# Fitting an antibody to a methionine-rich face of an HPr domain

A surface that is oily in the middle and charged at the rim poses a double problem: a binder must cover flexible nonpolar side chains without stranding the polar groups beside them. The target, an HPr domain-containing protein from Alphaproteobacteria, presented such a surface to an antibody Fv. All structures and shifts in binding came from computation, not experiment.

Target sequence: MSDTQPTGSPNAQGADGPLTRELQIVNKKGLHARASAKFVQCVERFQSQVTVTRANETVGGTSIMGLMMLAAAPGTTITVVAKGKDAAQAMDAIAALVSGRFGEEE

Starting Fv: VH: QVQLVQSGAEVKKPGSSVKVSCKASGGDFEDFYISWVRQAPGQGLEWMGGILLILGKTNYAQKFQGRVTITADESTSTAYMELSSLRSEDTAVYYCARLDVAILYGGFWGQGTLVTVSS VL: DIVMTQSPDSLAVSLGERATINCKSSQSLYYSGRQVILLAWYQQKPGQPPKLLIYWHNKRASGVPDRFSGSGSGTDFTLTISSLQAEDVAVYYCQQYFFFRFTFGQGTKVEIK

In silico complex, binder last:
């Protein structure tokens, strides 16, 4: 290899992670089936690995059934960890989704 | 009250497919996880797979991966289990069972559907 | 896959005596999100669907007599029938339902001695 490629690749905006946030569940039904599906759809827009922890149980951010098993009720907190080149963008999107009640009116 | 009603008994030839229905009523459909369990004559209970009705998301037991297809129709709260390439050892009673995912309670079973595979 | 192993395969007990059925899982069934153990016990009589006896390892389902109790921790669980009645002749199954996957023990047939 006569030429190196790393000199032309600037860092992605944001950290590679791991980034950690505590997010409060605010929608009436909590992390139920539809909310869990929306969470997964959000995570799948990004290339970062996402995990979610509640009550010492950790599940993958792309597992609908895992997210439902967390049983995160309104007023409870989930811990979200994102790792990867777009971790900051992923975390911002996830935080907005959760604070926005997963798009539910209540 | 929750009720699961299954389709009637079937007699099938080897190599064909069978599709069994399970209509769920009562409770919120968001909370329905429908599981399929079979029992061959004189044998124990064998889990085949399940589906979260509202989202159509499936789990399959490894033994049945590739031969079983589980689907749902949200508008009718009905789950379906289709087993292909039937063999005589697929003769069994097929049950649907509901897990209430909100409270993790699984006390609701259908009446069973006898599928007989014979030439 | 979580393997469920029951013992014994069959059990003969005199009327009014204690019947004990053991079940071992290949992994912990403790679900910290709800602080419950996702282990159930079922009774099945000939020609009938299974009937839920115990859920969350030690809670009796509605309508189940007090003589049925569940206990255990970690990977080791027990169903106890404190005073066997004639109507308790059946096959008993333990079941785990962790992460929406069902796995059953092979069953224990209980008979009157």
């Amino acid at each position: 290899m006569s030429d190196t490629q790393p000199t032309g690749s600037p860092n992605a905006q944001g950290a590679d992670g791991p980034l950690t946030r505590e997010l409060q569940i605010v929608n009436k039904k909590g992390l139920h089936a539809r909310a869990s599906a929306k969470f997964v759809q959000c995570v799948e827009r990004f290339q970062s690995q996402v995990t979610v922890t509640r009550a010492n149980e950790t599940v993958g951010g792309t597992s609908i059934m895992g997210l439902m098993m967390l049983a995160a009720a309104p007023g409870t907190t989930i811990t979200v960890v994102a790792k990867g080149k777009d971790a900051a963008q992923a975390m911002d999107a996830i935080a907005a989704l959760v604070s926005g009640r997963f798009g539910e009116e209540e | 009250q929750v009720q699961l009603v299954q389709s009637g008994a079937e007699v099938k030839k080897p190599g064909s497919s069978v599709k069994v229905s399970c209509k769920a009523s009562g409770g919120d459909f968001e909370d329905f996880y429908i599981s399929w369990v079979r029992q061959a004559p004189g044998q124990g209970l064998e889990w085949m797979g399940g589906i979260l009705l509202i989202l159509g998301k499936t789990n399959y037991a490894q033994k049945f991966q590739g031969r079983v297809t589980i689907t749902a129709d949200e508008s009718t709260s009905t789950a379906y289990m289709e087993l292909s390439s039937l063999r005589s050892e697929d003769t069994a009673v097929y049950y649907c069972a509901r897990l209430d995912v909100a409270i993790l309670y699984g006390g609701f079973w259908g009446q069973g559907t006898l599928v007989t595979v014979s030439s | 896959d979580i393997v469920m192993t029951q013992s014994p395969d069959s059990l003969a007990v005199s009327l009014g005596e204690r019947a004990t059925i053991n079940c071992k899982s290949s992994q912990s069934l403790y679900y910290s999100g709800r602080q419950v153990i996702l282990l159930a016990w079922y009774q099945q009589k000939p020609g009938q669907p299974p009937k839920l006896l115990i859920y969350w390892h030690n809670k009796r389902a509605s309508g189940v007599p007090d003589r049925f109790s569940g206990s255990g921790s970690g990977t080791d669980f027990t169903l106890t029938i404190s005073s066997l009645q004639a109507e308790d002749v059946a096959v008993y199954y333990c079941q785990q339902y962790f992460f929406f996957r069902f796995t059953f023990g092979q069953g224990t047939k209980v008979e009157i001695k």

Numbering runs sequentially along each chain. Antibody residues are marked HC (heavy chain) or LC (light chain), and unmarked residues belong to the target.

The site centred on helical Met65, Met68 and Met69. The HC reached from there to Lys29 and Arg34, while the LC extended to the strand residues Arg54 and Glu57.

## The LC loops between Glu57 and the methionines

Round 1 introduced LC Gly33Ser in CDR-L1, and predicted affinity rose. The serine kept glycine's backbone hydrogen bond to Arg54, added packing against Glu57 and Leu70, and took over from LC Tyr31 in hydrogen bonding to the Met69 and Leu70 backbone. A small side chain apparently filled unused space, and this design became the running best.

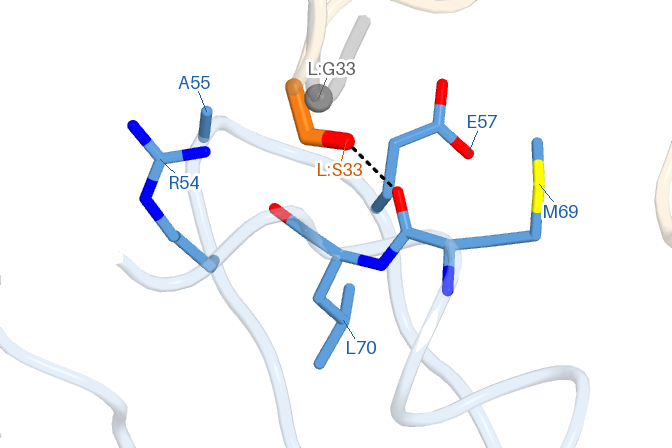
LC Gly33Ser beside Arg54, Glu57, Met69 and Leu70, with the old side chain gray, the new one orange and target residues blue. Here and below, any dashes link polar atoms that lie close in one sampled model; only those that persist from model to model count as bonds in the text.

Round 2 combined LC Ser33Arg, Leu38Ile and Phe99Leu, which were predicted to weaken binding sharply. No reliable bound structure emerged. Arginine may have crowded the serine's niche, or leucine may have covered Gly66 and Met69 less well than LC Phe99, but the effects could not be separated.

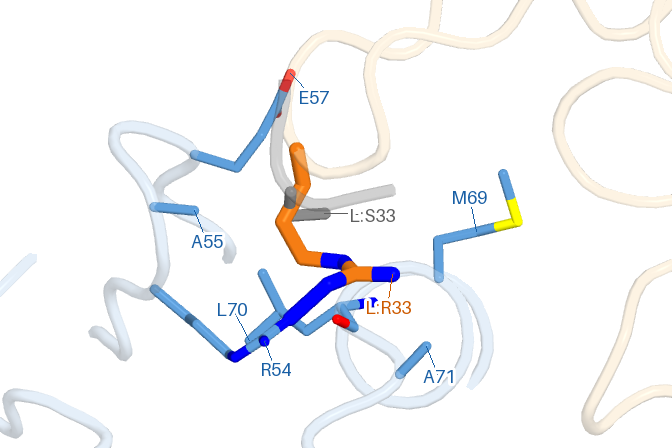
LC Ser33Arg with Arg54, Glu57, Met69 and Leu70.

With LC Phe100Met in round 3, the antibody was far less likely to bind, by the model. The CDR-L3 ring had rested on Met65, Met68 and Met69, whereas the variant could not be placed with confidence. A rigid aromatic face probably supported these mobile side chains better than another methionine could.

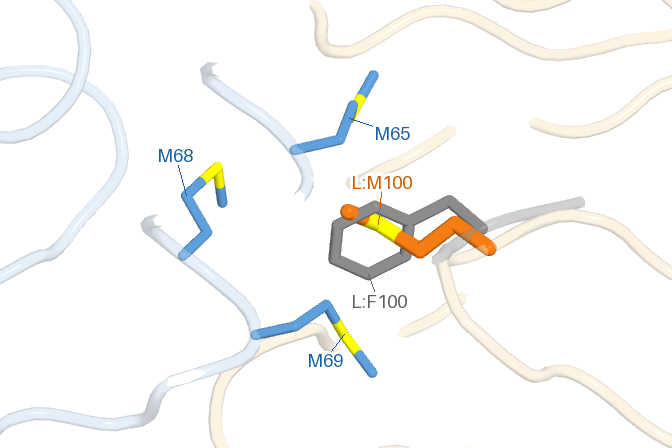
LC Phe100Met with Met65, Met68 and Met69.

LC Ser33Asp, in round 4, was predicted to destabilize the complex greatly. The binding geometry became uncertain. Serine had lain against Glu57 and bonded to nearby backbone, so a carboxylate there would plausibly meet repulsion while offering no hydrogen-bond donor.

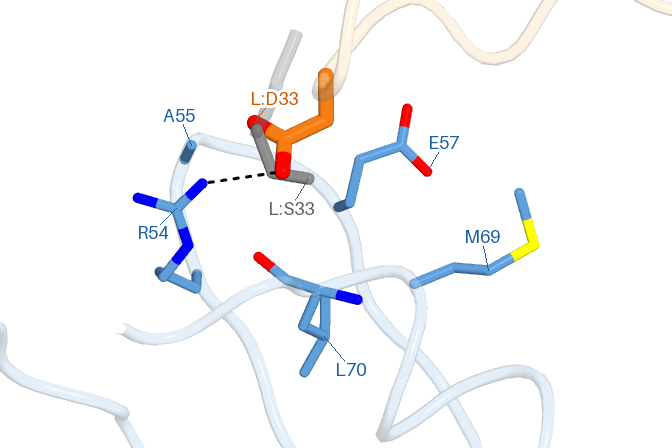
LC Ser33Asp with Arg54, Glu57, Met69 and Leu70.

## HC and LC packing around the methionine helix

Round 5 made HC Tyr33Val, Ile54Trp and Asn59Leu together, and predicted affinity fell steeply. HC Tyr33 had covered Met65, HC Ile54 had leaned on Arg34, and HC Asn59 had only grazed Met65. Loss of the ring or the bulk of tryptophan might have been responsible, but there was no dependable structure to decide between them.

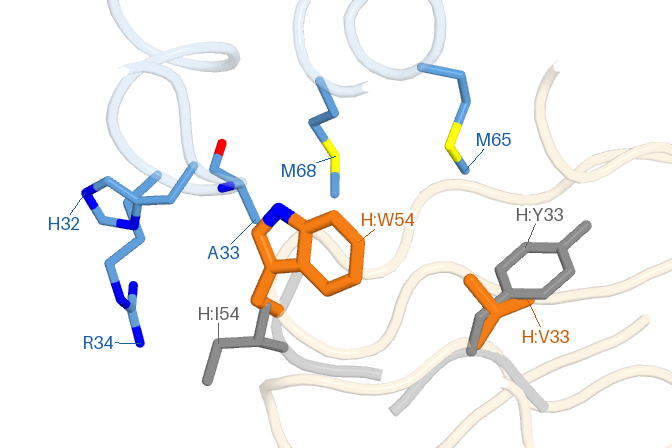
HC Ile54Trp and Tyr33Val, laid onto the earlier design's pose, with His32, Arg34, Met65 and Met68.

In round 6, LC Tyr31Phe was predicted to strengthen binding. The ring still packed on Glu57 and Met69, and LC Ser33 gained contact with Arg54. Since the tyrosine had lost its backbone hydrogen bonds in round 1, removing its hydroxyl may have avoided burying an unpaired polar group. This became the running best.

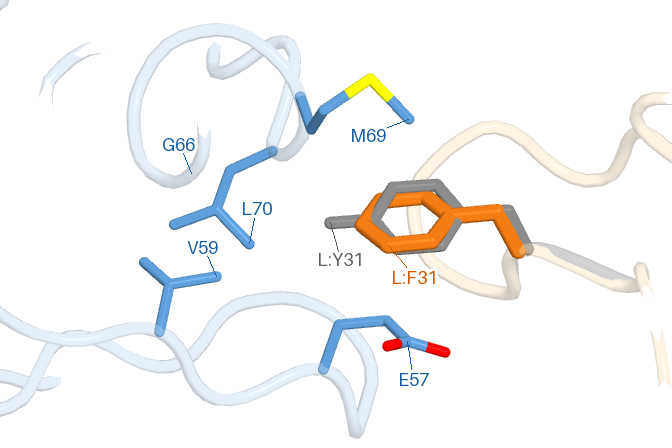
LC Tyr31Phe with Glu57, Val59, Met69 and Leu70.

Round 7 tried LC Phe100Met on this new background, and predicted affinity fell. Methionine kept the ring's contacts with Met65 and Met69, although LC Ser33 lost its packing on Arg54. The penalty was milder than in round 3, but again suggested that side-chain shape mattered beyond merely reaching the same partners.

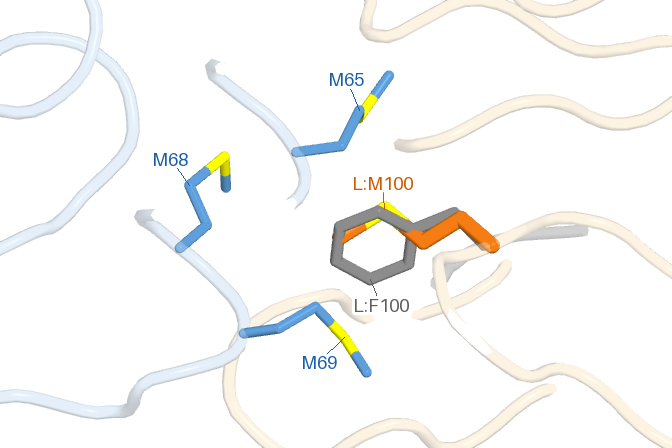
LC Phe100Met with Met65, Met68 and Met69.

HC Leu52Gly, LC Phe31Lys and LC Ser33Tyr, combined in round 8, were predicted to weaken binding severely. The model found no trustworthy arrangement. The changes removed the side chain covering Met68, replaced the ring on Met69 with a charged chain, and put a large residue in the serine's place. Any of these could have contributed.

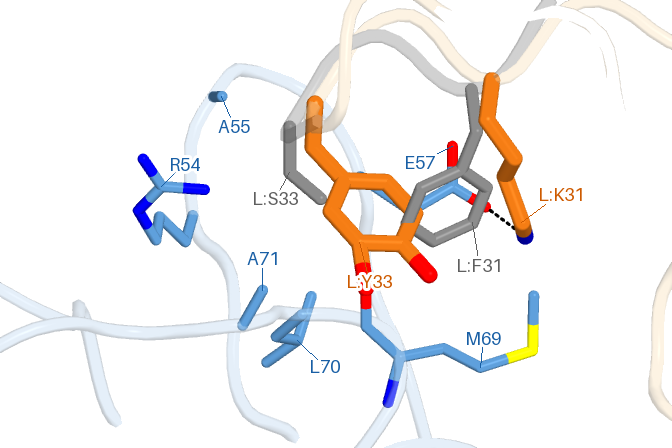
LC Ser33Tyr and Phe31Lys with Arg54, Glu57, Met69 and Leu70.

Round 9 tested LC Arg34Trp, which was predicted to destabilize the complex. Tryptophan preserved packing on Met69 and Ala71 and a hydrogen bond to the Met69 backbone, but lost the bond to the Met68 backbone. Some contacts elsewhere also lapsed. Arginine's branched donor group probably suited the carbonyls at this helix end better than an indole did.

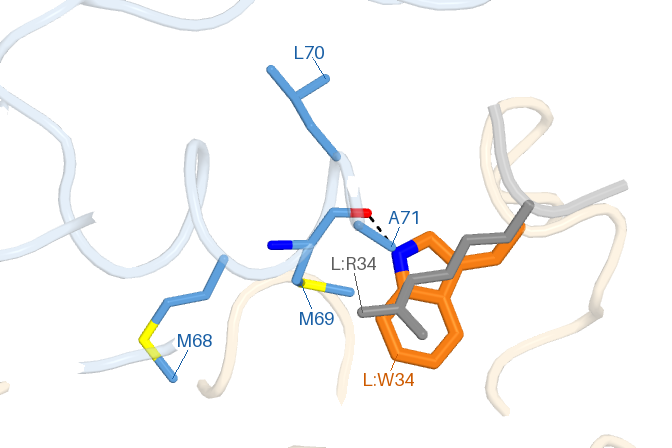
LC Arg34Trp with Met68, Met69, Leu70 and Ala71.

The round 10 variant, LC Leu38Tyr, was less likely to bind, by the model. Tyrosine packed on Met69, which leucine had scarcely reached, but HC Leu104 lost its own contact with that residue. The larger ring seemed to displace existing packing, and the running best remained that of round 6.

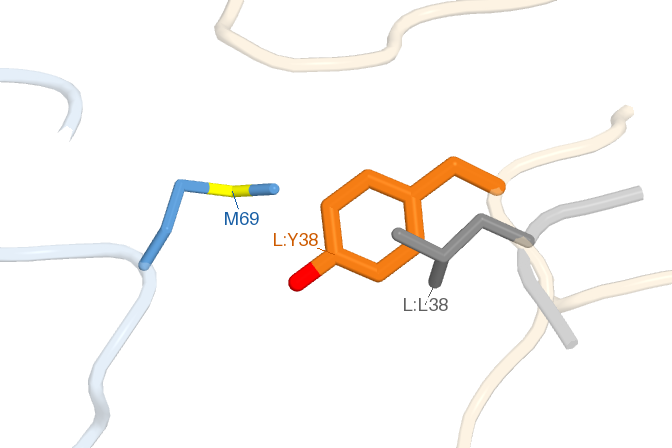
LC Leu38Tyr with Met69.

## CDR-H2 and CDR-L1 on opposite flanks

Round 11 paired HC Leu55Val with HC Lys57Asp, and predicted affinity rose. Valine retained Ala33 and Ala37 and exchanged Ile64 for Arg34, while aspartate lay against Ile64 where lysine had touched Met65. HC Leu52 and HC Asn59 gained packing on Met65. Shorter side chains may have let CDR-H2 settle closer, though neither change was tested alone. Both entered the running best.

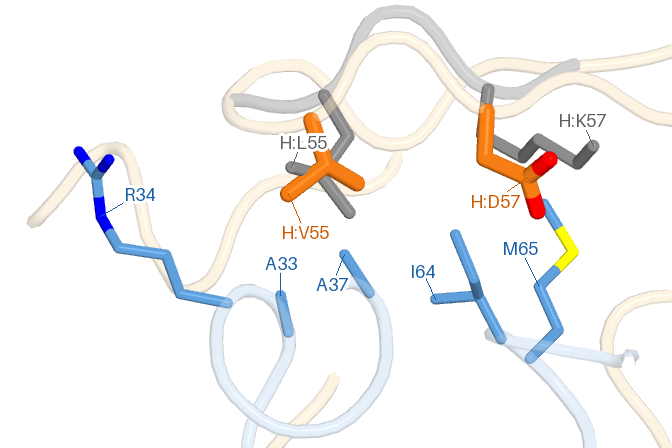
HC Leu55Val and Lys57Asp with Ala33, Arg34, Ala37, Ile64 and Met65.

LC Arg34Trp, repeated in round 12, was again predicted to weaken binding. The hydrogen bond to the Met68 backbone disappeared as before, this time along with packing on Met69. HC Val55 gained contact with Ile64, evidently without compensating.

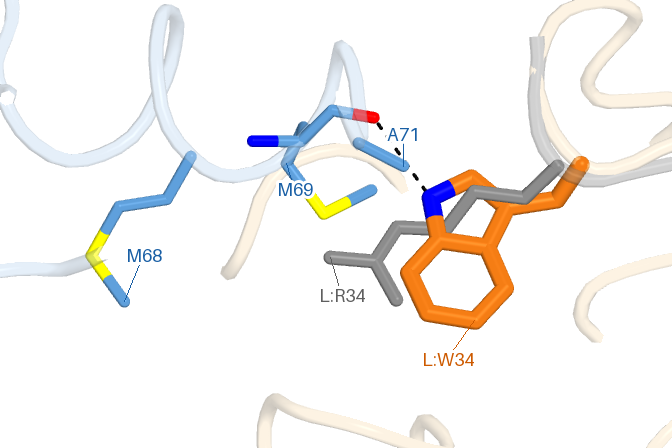
LC Arg34Trp with Met68, Met69 and Ala71.

## CDR-H1 and the CDR-L1 turn

Round 13 brought together HC Phe32Ile, HC Thr58Ala and LC Ser33Ala, which were predicted to stabilize the complex. Alanine at LC 33 kept the backbone bond to Arg54 and packing on Glu57 and Leu70, but gave up packing on Arg54 and the bond to Met69. Neither HC position made substantial target contact. Nearby, however, HC Glu30 gained packing on Lys29, and HC Asp31 met His32 and bonded to the Ala33 backbone. An indirect adjustment of CDR-H1 was plausible, but no single change could be credited. The set was carried forward.

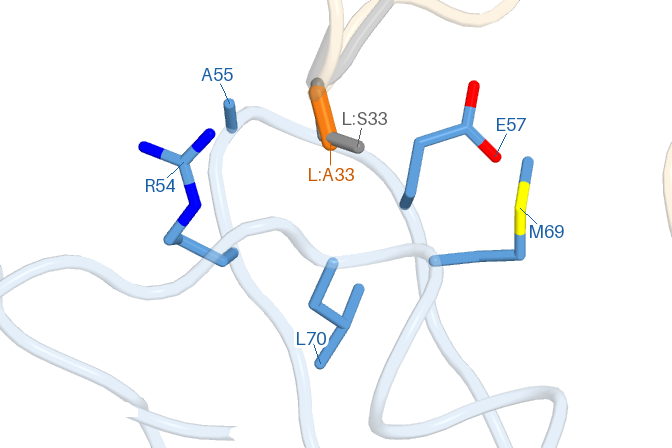
LC Ser33Ala with Arg54, Glu57, Met69 and Leu70.

After HC Tyr33Asn, LC Ser32Thr and LC Arg34Lys in round 14, predicted affinity dropped heavily. Asparagine hardly reached Met65. Threonine still bonded to Glu57 but lost the Ala55 backbone, and lysine touched Ala71 without arginine's bonds to the Met68 and Met69 backbone. Even the conservative substitutions thus shed interactions, although their shares of the penalty were unknown.

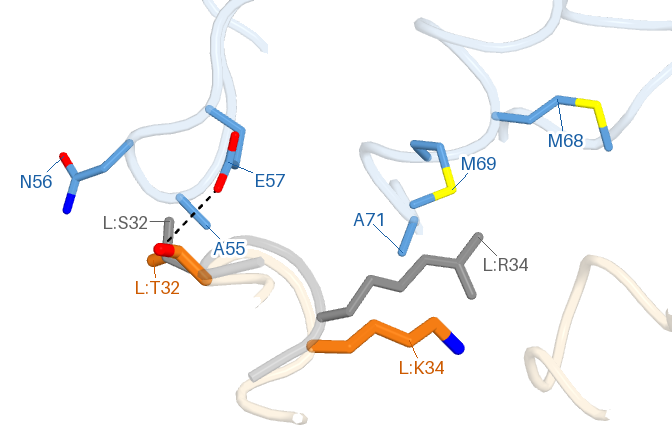
LC Ser32Thr and Arg34Lys with Ala55, Glu57, Met68, Met69 and Ala71.

Round 15 combined HC Tyr33Met, HC Val55Gly and LC Ser32Ala, leaving the antibody less likely to bind, by the model. Methionine still covered Met65, but glycine abandoned Ala33, Arg34 and Ala37. Alanine lost the serine's side-chain bonds to Glu57 and the Ala55 backbone. These losses apparently outweighed new bonds from HC Asp57 to the Ile64 and Met65 backbone.

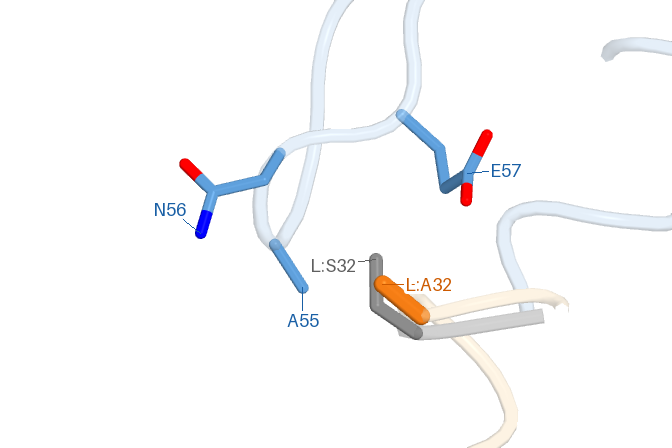
LC Ser32Ala with Ala55, Asn56 and Glu57.

## The interface as a whole

The best design overall came from round 13 and was predicted to bind far more strongly than the start, with a confidently modelled interface. It carried HC Phe32Ile, Leu55Val, Lys57Asp and Thr58Ala, together with LC Tyr31Phe and Gly33Ala.

Final Fv: VH: QVQLVQSGAEVKKPGSSVKVSCKASGGDFEDIYISWVRQAPGQGLEWMGGILLIVGDANYAQKFQGRVTITADESTSTAYMELSSLRSEDTAVYYCARLDVAILYGGFWGQGTLVTVSS VL: DIVMTQSPDSLAVSLGERATINCKSSQSLYFSARQVILLAWYQQKPGQPPKLLIYWHNKRASGVPDRFSGSGSGTDFTLTISSLQAEDVAVYYCQQYFFFRFTFGQGTKVEIK

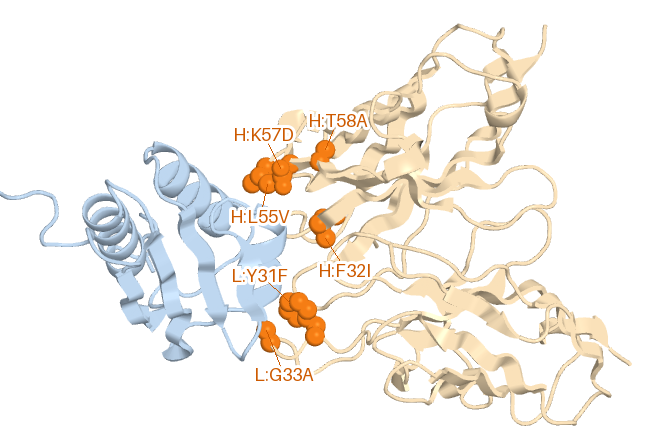
The final complex, with the target pale blue, the antibody pale orange and side chains that differ from the start as orange spheres.

The predictions favored nonpolar cover for the target's methionines, with phenylalanine at LC 31 and LC 100. LC Phe99, HC Tyr33 and HC Leu52 also covered this patch, and HC Val55 met the neighbouring helix, though these were varied only in combinations. At the rim, the favored design used LC Arg34 to bond to the Met68 and Met69 backbone, LC Ser32 to engage Ala55 and Glu57, and HC Glu30 and framework HC Glu74 to form salt bridges with target Lys29 and Arg34, respectively.

LC 33 was best kept small and uncharged, as serine or alanine. The predictions argued against aspartate and probably large residues there, and against methionine at LC 100, tryptophan at LC 34 and tyrosine at LC 38.